Side-chain swaps in an antibody against a DUF1653 protein

The target is a DUF1653 domain-containing protein from Fusobacteriaceae.

Target sequence: MKNLWRNKKNGKLYEVLSTAINATNKDDGVIMVLYTIDNRLFVREYNEFLVKFERSEFSSDIVEKLKSEI

Starting antibody Fv, with VH and VL each numbered sequentially: VH: QVQLVQSGAEVKKPGASVKVSCKASGYTSTNQLINWVRQAPGQGLEWIGWISMGKDAYKYNEKFKGRVTMTRDTSISTAYMELSRLRSDDTAVYYCATWDNKKRKGDYYWGQGTLVTVSS VL: DIQMTQSPSSLSASVGDRVTITCKASQNVDFYLAWFQQKPGKAPKALIYSVPLLQSGVPSRFSGSGSGTDFTLTISSLQPEDFATYYCQQNEFGKWTFGQGTKLEIK

The two are predicted to dock like this:
Amino acid sequence: MKNLWRNKKNGKLYEVLSTAINATNKDDGVIMVLYTIDNRLFVREYNEFLVKFERSEFSSDIVEKLKSEI
Amino acid sequence: QVQLVQSGAEVKKPGASVKVSCKASGYTSTNQLINWVRQAPGQGLEWIGWISMGKDAYKYNEKFKGRVTMTRDTSISTAYMELSRLRSDDTAVYYCATWDNKKRKGDYYWGQGTLVTVSS
Amino acid sequence: DIQMTQSPSSLSASVGDRVTITCKASQNVDFYLAWFQQKPGKAPKALIYSVPLLQSGVPSRFSGSGSGTDFTLTISSLQPEDFATYYCQQNEFGKWTFGQGTKLEIK
Repeated sequence: MKNLWRNKKNGKLYEVLSTAINATNKDDGVIMVLYTIDNRLFVREYNEFLVKFERSEFSSDIVEKLKSEI
Repeated sequence: QVQLVQSGAEVKKPGASVKVSCKASGYTSTNQLINWVRQAPGQGLEWIGWISMGKDAYKYNEKFKGRVTMTRDTSISTAYMELSRLRSDDTAVYYCATWDNKKRKGDYYWGQGTLVTVSS
Repeated sequence: DIQMTQSPSSLSASVGDRVTITCKASQNVDFYLAWFQQKPGKAPKALIYSVPLLQSGVPSRFSGSGSGTDFTLTISSLQPEDFATYYCQQNEFGKWTFGQGTKLEIK
């Protein structure tokens, strides 16, 4: 069950999909966070993600349930 | 190379507070997080929380929320952990640690540890 | 909260032995797991910062494997300096959880 994460600057909720290992020559071995909103994929360095986002109490299942009740 | 140097040992009475420092050098990331971890005698490792050296961001283990305060002084590259209302089971070695998520060196670095003894 | 359980709690072995230590997470998480070595009176030292990635300077006799809930640290040929306590650690988006430790002793 994946929790939603709020971007502190814009207030929007994103879903974290996974982490990944960056394999580019420039950043080989750097751990990245893969996340999404509106079917667009984003990638960010792990520690940068932690300082810019905060975990929401809402999950994708909870949000979907709340939408069906409107 | 990242190096973390901590303040010296402390002896405290129950009810007092302690503030441990951790000076960081050799880091190149604005997203460096300084974690605090403690180890009671003969026990395992227990995470307390982290503070960002570059941003106004932190996270505390819920166990310590209300008793722990983490601060930093970026001008001297130093993080601080303050634990208040000390009790005897707070006796431990307190470590600072950082995970430097960088190209070819996704490395963890640990300070030497600071023994805090709480005795009546 | 995620709990990390190591097995065995202690282990006796001889120089040259192949040693395997396991770490189980209470929940399947999409996050990686680290392994640390600690000698008495010293700070922990990372061996694997994210399975299977070795920290720089760590000898190749150390390897990490696994995913999901089950992880393994292997020492392929034990050396005298490898007698220590080993901890696994899950980094759940900044929240660190350690296993209880595995003490590796000389036989």

All structures here are computed, so every effect on binding is a prediction rather than a measurement.

With VH A57V and VL D30M, does the antibody become less sticky toward the target?

Result: No, it is predicted to be about equally sticky. VH A57 in CDR-H2 rests against target V51, while valine only grazes V51 and K8. In CDR-L1, methionine gives up a backbone hydrogen bond to target T19 and brushes L17. The starting design remains the template, the best design so far.

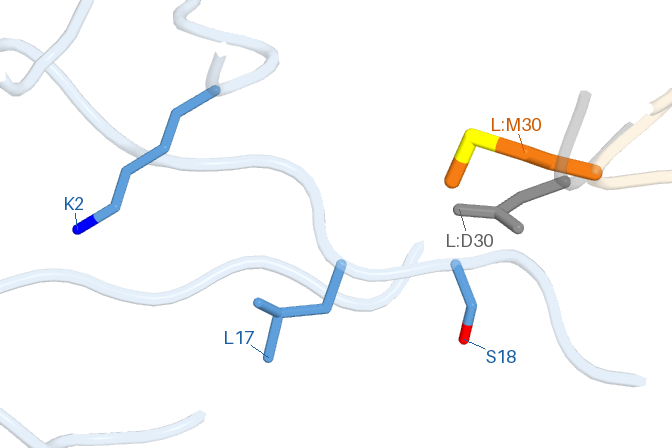
VL D30M near target K2, L17 and S18, with the old side chain gray, the new one orange and target residues blue. Each close-up shows one of several predicted models, with close polar atoms joined by dashes; a bond that most other predictions lack is treated as absent in the text.

VH N31Y with VL F93L: good idea or bad idea for binding?

Result: Good idea, as predicted affinity rises. In CDR-H1, tyrosine keeps asparagine's contacts with target N47 and E48, reaches farther along that helix to V51 and K52, and hydrogen-bonds to K52. In CDR-L3, leucine covers less than phenylalanine but still meets target W5, V16, V33 and Y46. Tyrosine's reach is the likelier benefit. Both swaps enter the template.

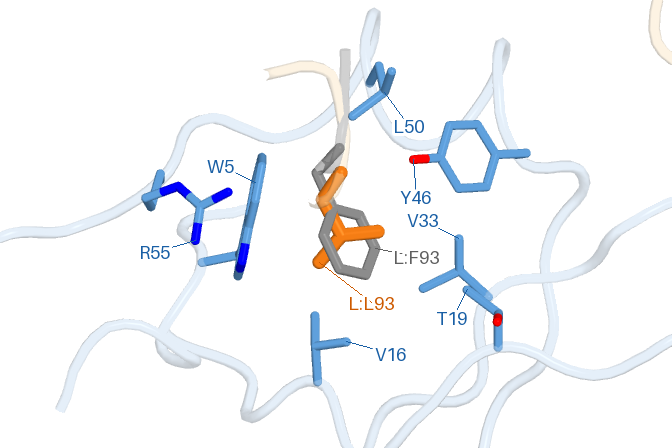
VL F93L amid target W5, V16, V33 and Y46.

After VL Y32V and VL G94L, how well does the antibody bind?

Result: Probably far less well. Valine in CDR-L1 trades tyrosine's contact with target I31 for one with Y46. Leucine in CDR-L3 reaches target W5 and R55 but loses glycine's backbone hydrogen bond to Y46. A side chain here may distort the loop.

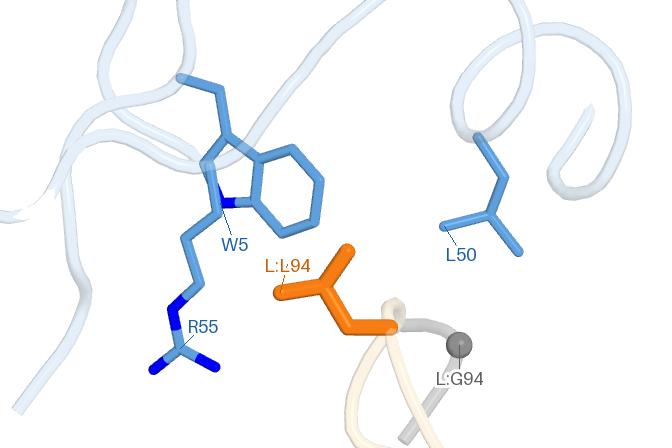
VL G94L near target W5, L50 and R55.

How should the mutant with VH W99I and VL L93V rank against the template?

Result: Far below it in predicted binding. VH W99 in CDR-H3 lies against target I31 and Y46, whereas isoleucine makes only a backbone hydrogen bond to N47. VL V93 shifts toward target F49 and L50, losing V16, V33 and the backbone bond to Y46. Both smaller side chains give up Y46, which plausibly explains the drop.

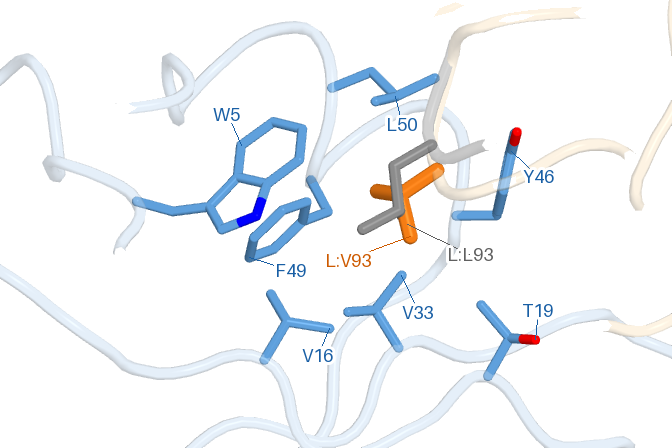
VL L93V with target W5, V16, Y46, F49 and L50.

What happens to binding with VH R104H and VL F31S?

Result: Little changes in the prediction, and the template stays. Histidine in CDR-H3 loses arginine's salt bridge to target D28 but keeps the bond between their backbones. Serine in CDR-L1 drops phenylalanine's packing against target V16, S18 and T19. Neither original side chain seems essential.

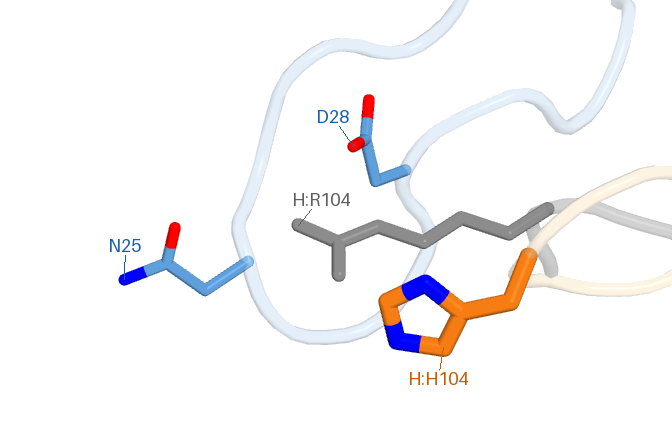
VH R104H beside target N25 and D28.

Where does the mutant with VH Y31N, VL L53M and VL L93T land relative to the template?

Result: Below it in predicted affinity. VH N31 gains a hydrogen bond to target E45 but no longer reaches V51 or K52. Methionine in CDR-L2 loses leucine's contact with target I21. Small, polar VL T93 leaves the hydrophobic patch around target W5 and V16 for R55. Any of these losses could contribute.

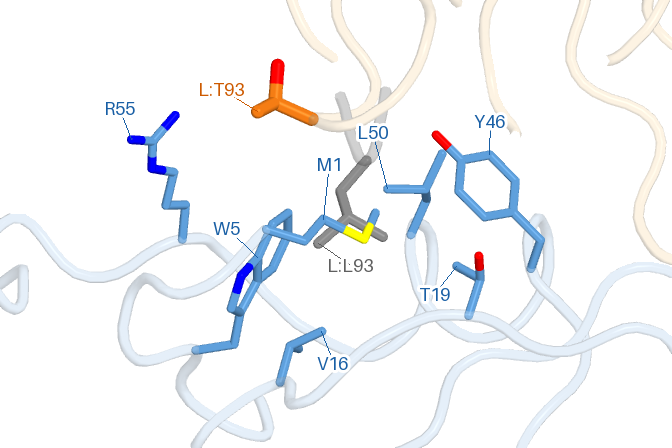
VL L93T near target W5, V16, Y46 and R55.

Do VH L33P and VL L93Q make the antibody less sticky?

Result: Yes, it is expected to be far less sticky. The model cannot place this mutant on the target with confidence, so its contacts are unknown. VH L33 in CDR-H1 had rested on target N47 and L50. Proline may strain that backbone, and glutamine would bring a polar amide to the greasy patch VL L93 occupied.

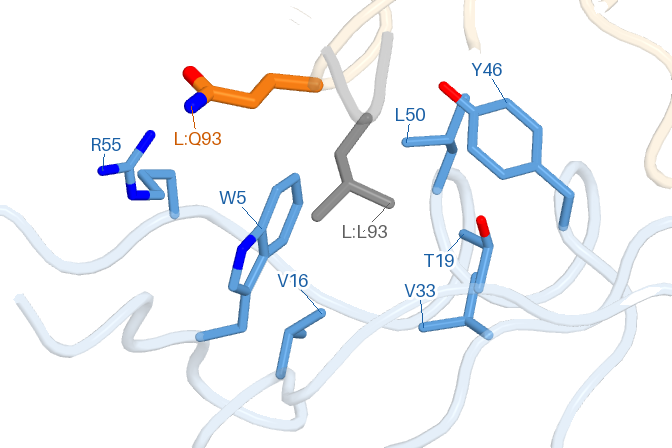
VL L93Q with target W5, V16, V33 and Y46.

Is pairing VH Y31A with VL L93W a good or bad idea?

Result: A bad idea, as modeled binding drops. VH A31 still touches target N47 and E48 but loses V51 and K52. VL W93 keeps leucine's contacts and adds target T19, F49 and L50. That wider coverage may fail to repay the loss of tyrosine, or tryptophan may itself be too bulky.

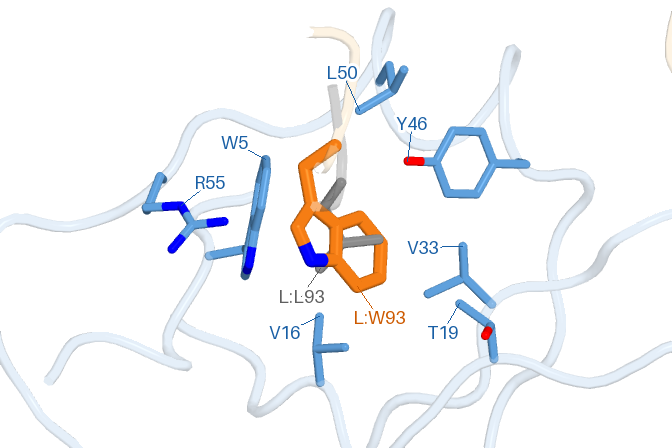
VL L93W amid target W5, V16, T19, Y46 and L50.

How well does the antibody bind after VH Y31Q, VL D30G and VL G94R?

Result: Probably much more weakly. No reliable binding arrangement emerges. VL D30 had only skimmed target S18 and T19, so suspicion falls more on losing VH Y31 from the target helix and crowding the VL G94 backbone, which had bonded to target Y46.

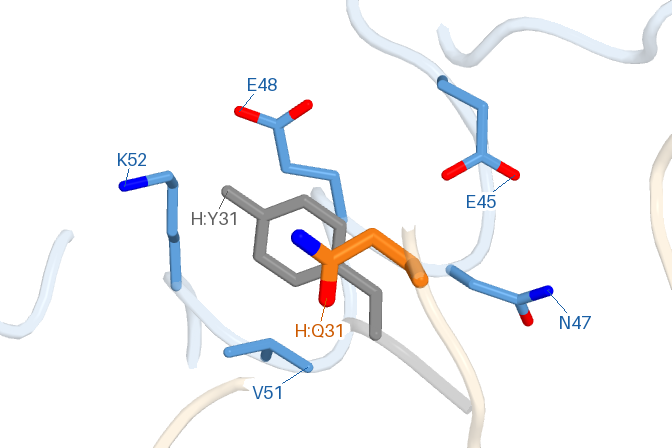
VH Y31Q near target N47, E48, V51 and K52.

How should VL Y32F with VL L93F rank against the template?

Result: Level with it in predicted binding, so neither swap is kept. VL F32 touches target Y46 instead of I31. VL F93 retains leucine's contacts and adds target T19. Since restoring this phenylalanine costs nothing evident, the earlier gain probably came from VH Y31.

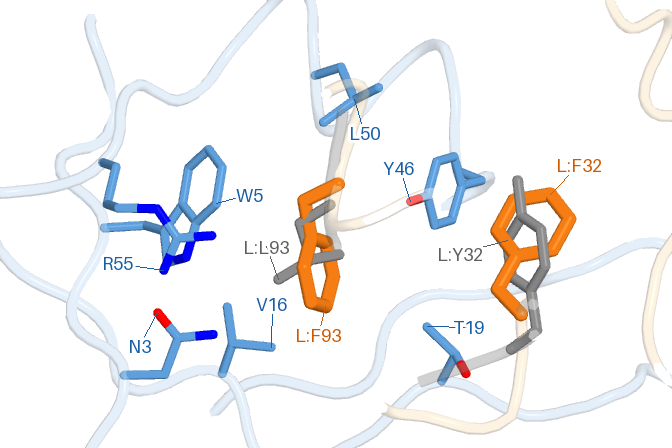
VL L93F and Y32F near target W5, V16, T19 and Y46.

What happens if we go with VH Y31H, VL S50A and VL G94M?

Result: Predicted binding gets far weaker. VH H31 reaches target V51 but misses K52. Alanine in CDR-L2 loses only serine's faint contact with target I31. VL M94, like leucine before it, meets target W5 and R55 without the backbone bond to Y46. VL L93 also loses target V16 and V33, suggesting a displaced loop.

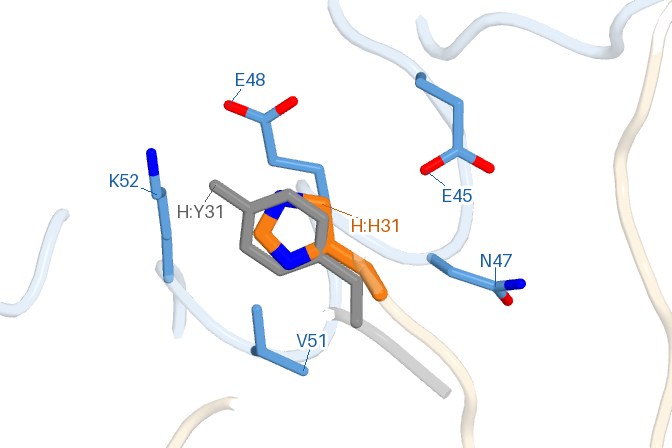
VH Y31H near target N47, E48, V51 and K52.

Where do VL L53G and VL N91D put the antibody relative to the template?

Result: Above it in predicted affinity, and both swaps are carried forward. Glycine gives up leucine's contact with target I21. Aspartate in CDR-L3 keeps asparagine's packing and side-chain hydrogen bond with target Y46, though a backbone bond goes. A charged acceptor might hold that bond more firmly, but the contacts do not explain the gain.

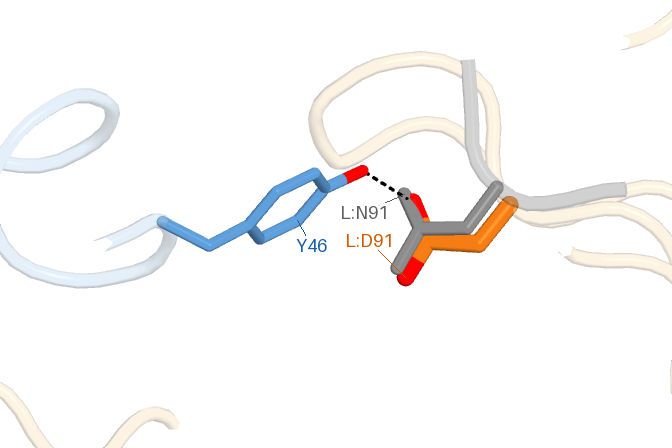
VL N91D beside target Y46.

With VH S52A, VL Y32L and VL E92D, is the antibody less sticky?

Result: No, it is predicted to be stickier, and this mutant becomes the template. VL L32 touches both target I31 and Y46, where tyrosine touched only I31. Alanine in CDR-H2 grazes target V51 as serine did, and aspartate in CDR-L3 keeps glutamate's backbone bond to target R55. Leucine's fit against two hydrophobic neighbors is a plausible cause, though it is not tested alone.

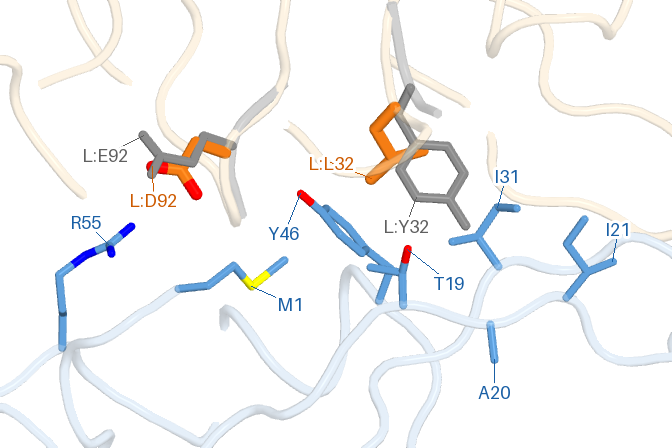
VL Y32L and E92D near target I31, Y46 and R55.

VH L33I, VH A57L and VH N101A together: good idea or bad?

Result: Bad, with a steep fall in computed affinity. VH I33 adds target V51 to leucine's contacts, and VH L57 stays on V51. In CDR-H3, alanine cannot make asparagine's hydrogen bonds to target E45 and the I31 backbone. VH W99 and K103 lose contacts too, so the asparagine may anchor this loop.

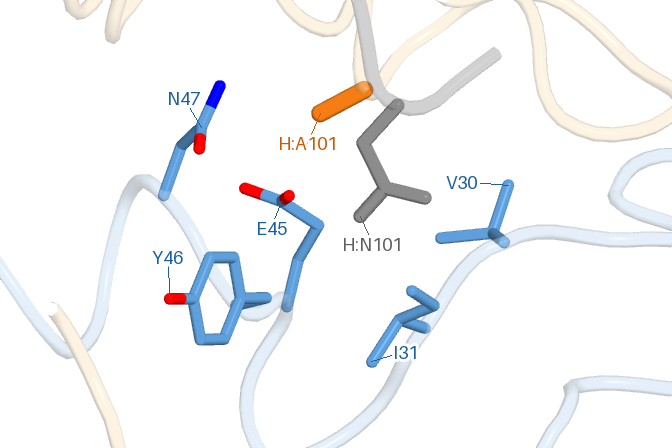
VH N101A near target V30, I31 and E45.

After VH K103R and VL D91E, how well does the antibody bind?

Result: Probably about as well, leaving the template unchanged. Arginine in CDR-H3 keeps lysine's hold on the target loop from N25 to D27 and adds a hydrogen bond to the K26 backbone. VL E91 preserves the bond to target Y46. Both swaps conserve charge and existing contacts.

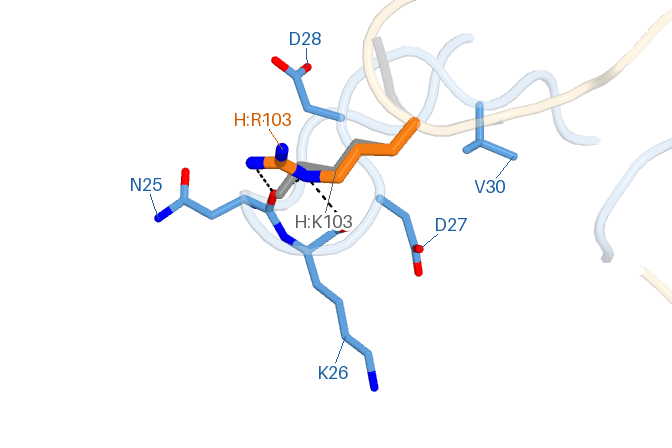
VH K103R beside target N25, K26 and D27.

How does the mutant with VH K105P and VL D30G rank?

Result: Level with the template in the prediction, and it is not adopted. Neither lysine nor proline at this CDR-H3 position makes lasting contact with the target. VL G30 loses aspartate's packing and hydrogen bonds with target T19, which therefore appear dispensable.

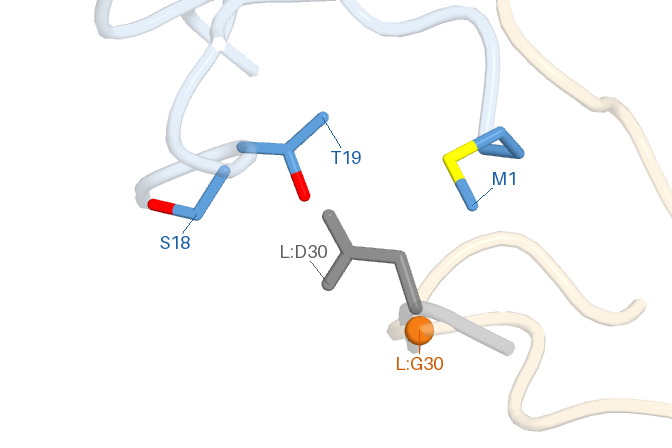
VL D30G near target M1, S18 and T19.

What do VH L33I and VL G94A do to binding?

Result: It is predicted to weaken sharply. VH I33 again adds target V51. VL A94 keeps the backbone bond to target Y46 and touches L50, while VL K95 leaves target R55. The contacts offer no clear explanation. Both swaps echo other large losses, so isoleucine's branching, the missing glycine or both could be responsible.

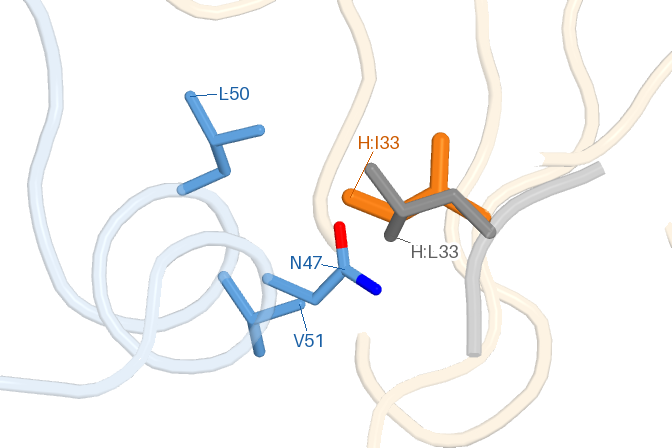
VH L33I against target N47, L50 and V51.

Where does VH K55R with VL D91E land relative to the template?

Result: Below it in predicted binding. Arginine in CDR-H2 rests on target V51 as lysine did. VL E91 still touches target Y46 but this time lacks the hydrogen bond. Glutamate was tolerated when that bond survived, so either its loss or the arginine may be to blame.

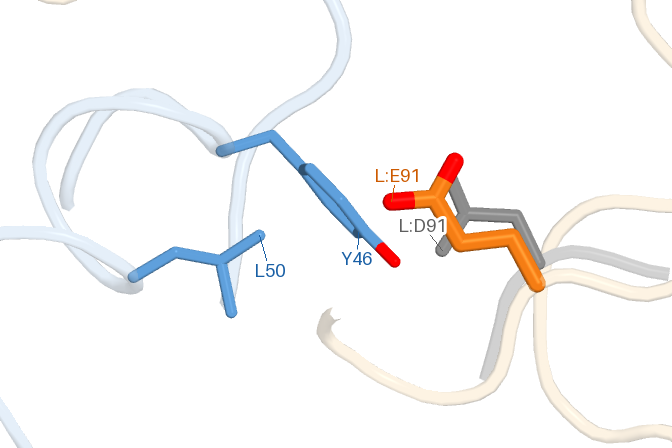
VL D91E near target Y46 and L50.

The best design carries VH N31Y and S52A with VL Y32L, L53G, N91D, E92D and F93L. It has a confidently modeled interface and is predicted to bind far better than the start.

Final sequence: VH: QVQLVQSGAEVKKPGASVKVSCKASGYTSTYQLINWVRQAPGQGLEWIGWIAMGKDAYKYNEKFKGRVTMTRDTSISTAYMELSRLRSDDTAVYYCATWDNKKRKGDYYWGQGTLVTVSS VL: DIQMTQSPSSLSASVGDRVTITCKASQNVDFLLAWFQQKPGKAPKALIYSVPGLQSGVPSRFSGSGSGTDFTLTISSLQPEDFATYYCQQDDLGKWTFGQGTKLEIK

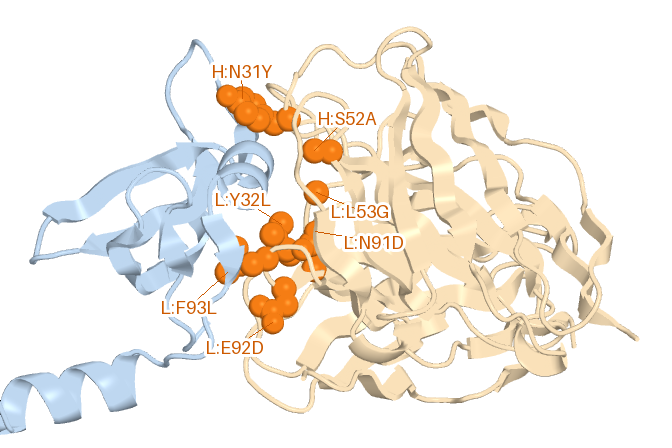
The final complex, with the target pale blue, the antibody pale orange and side chains that differ from the start as orange spheres.

What does this target want from a binder?

The predictions favor surrounding target Y46, with tryptophan at VH 99 and leucine at VL 32 also touching target I31, aspartate at VL 91 making a hydrogen bond, and glycine at VL 94 offering its backbone. VL 93 suits leucine or phenylalanine against target W5 and V16. The target helix favors tyrosine at VH 31, reaching K52, and leucine at VH 33, while asparagine at VH 101 links target E45 and I31. VL 30, VL 31 and VH 103 to 105 look more forgiving.

Although no swap is tested alone, the predictions argue against any side chain at VL 94, small or polar residues at VL 93, isoleucine or proline at VH 33, and smaller residues at VH 31, 99 or 101.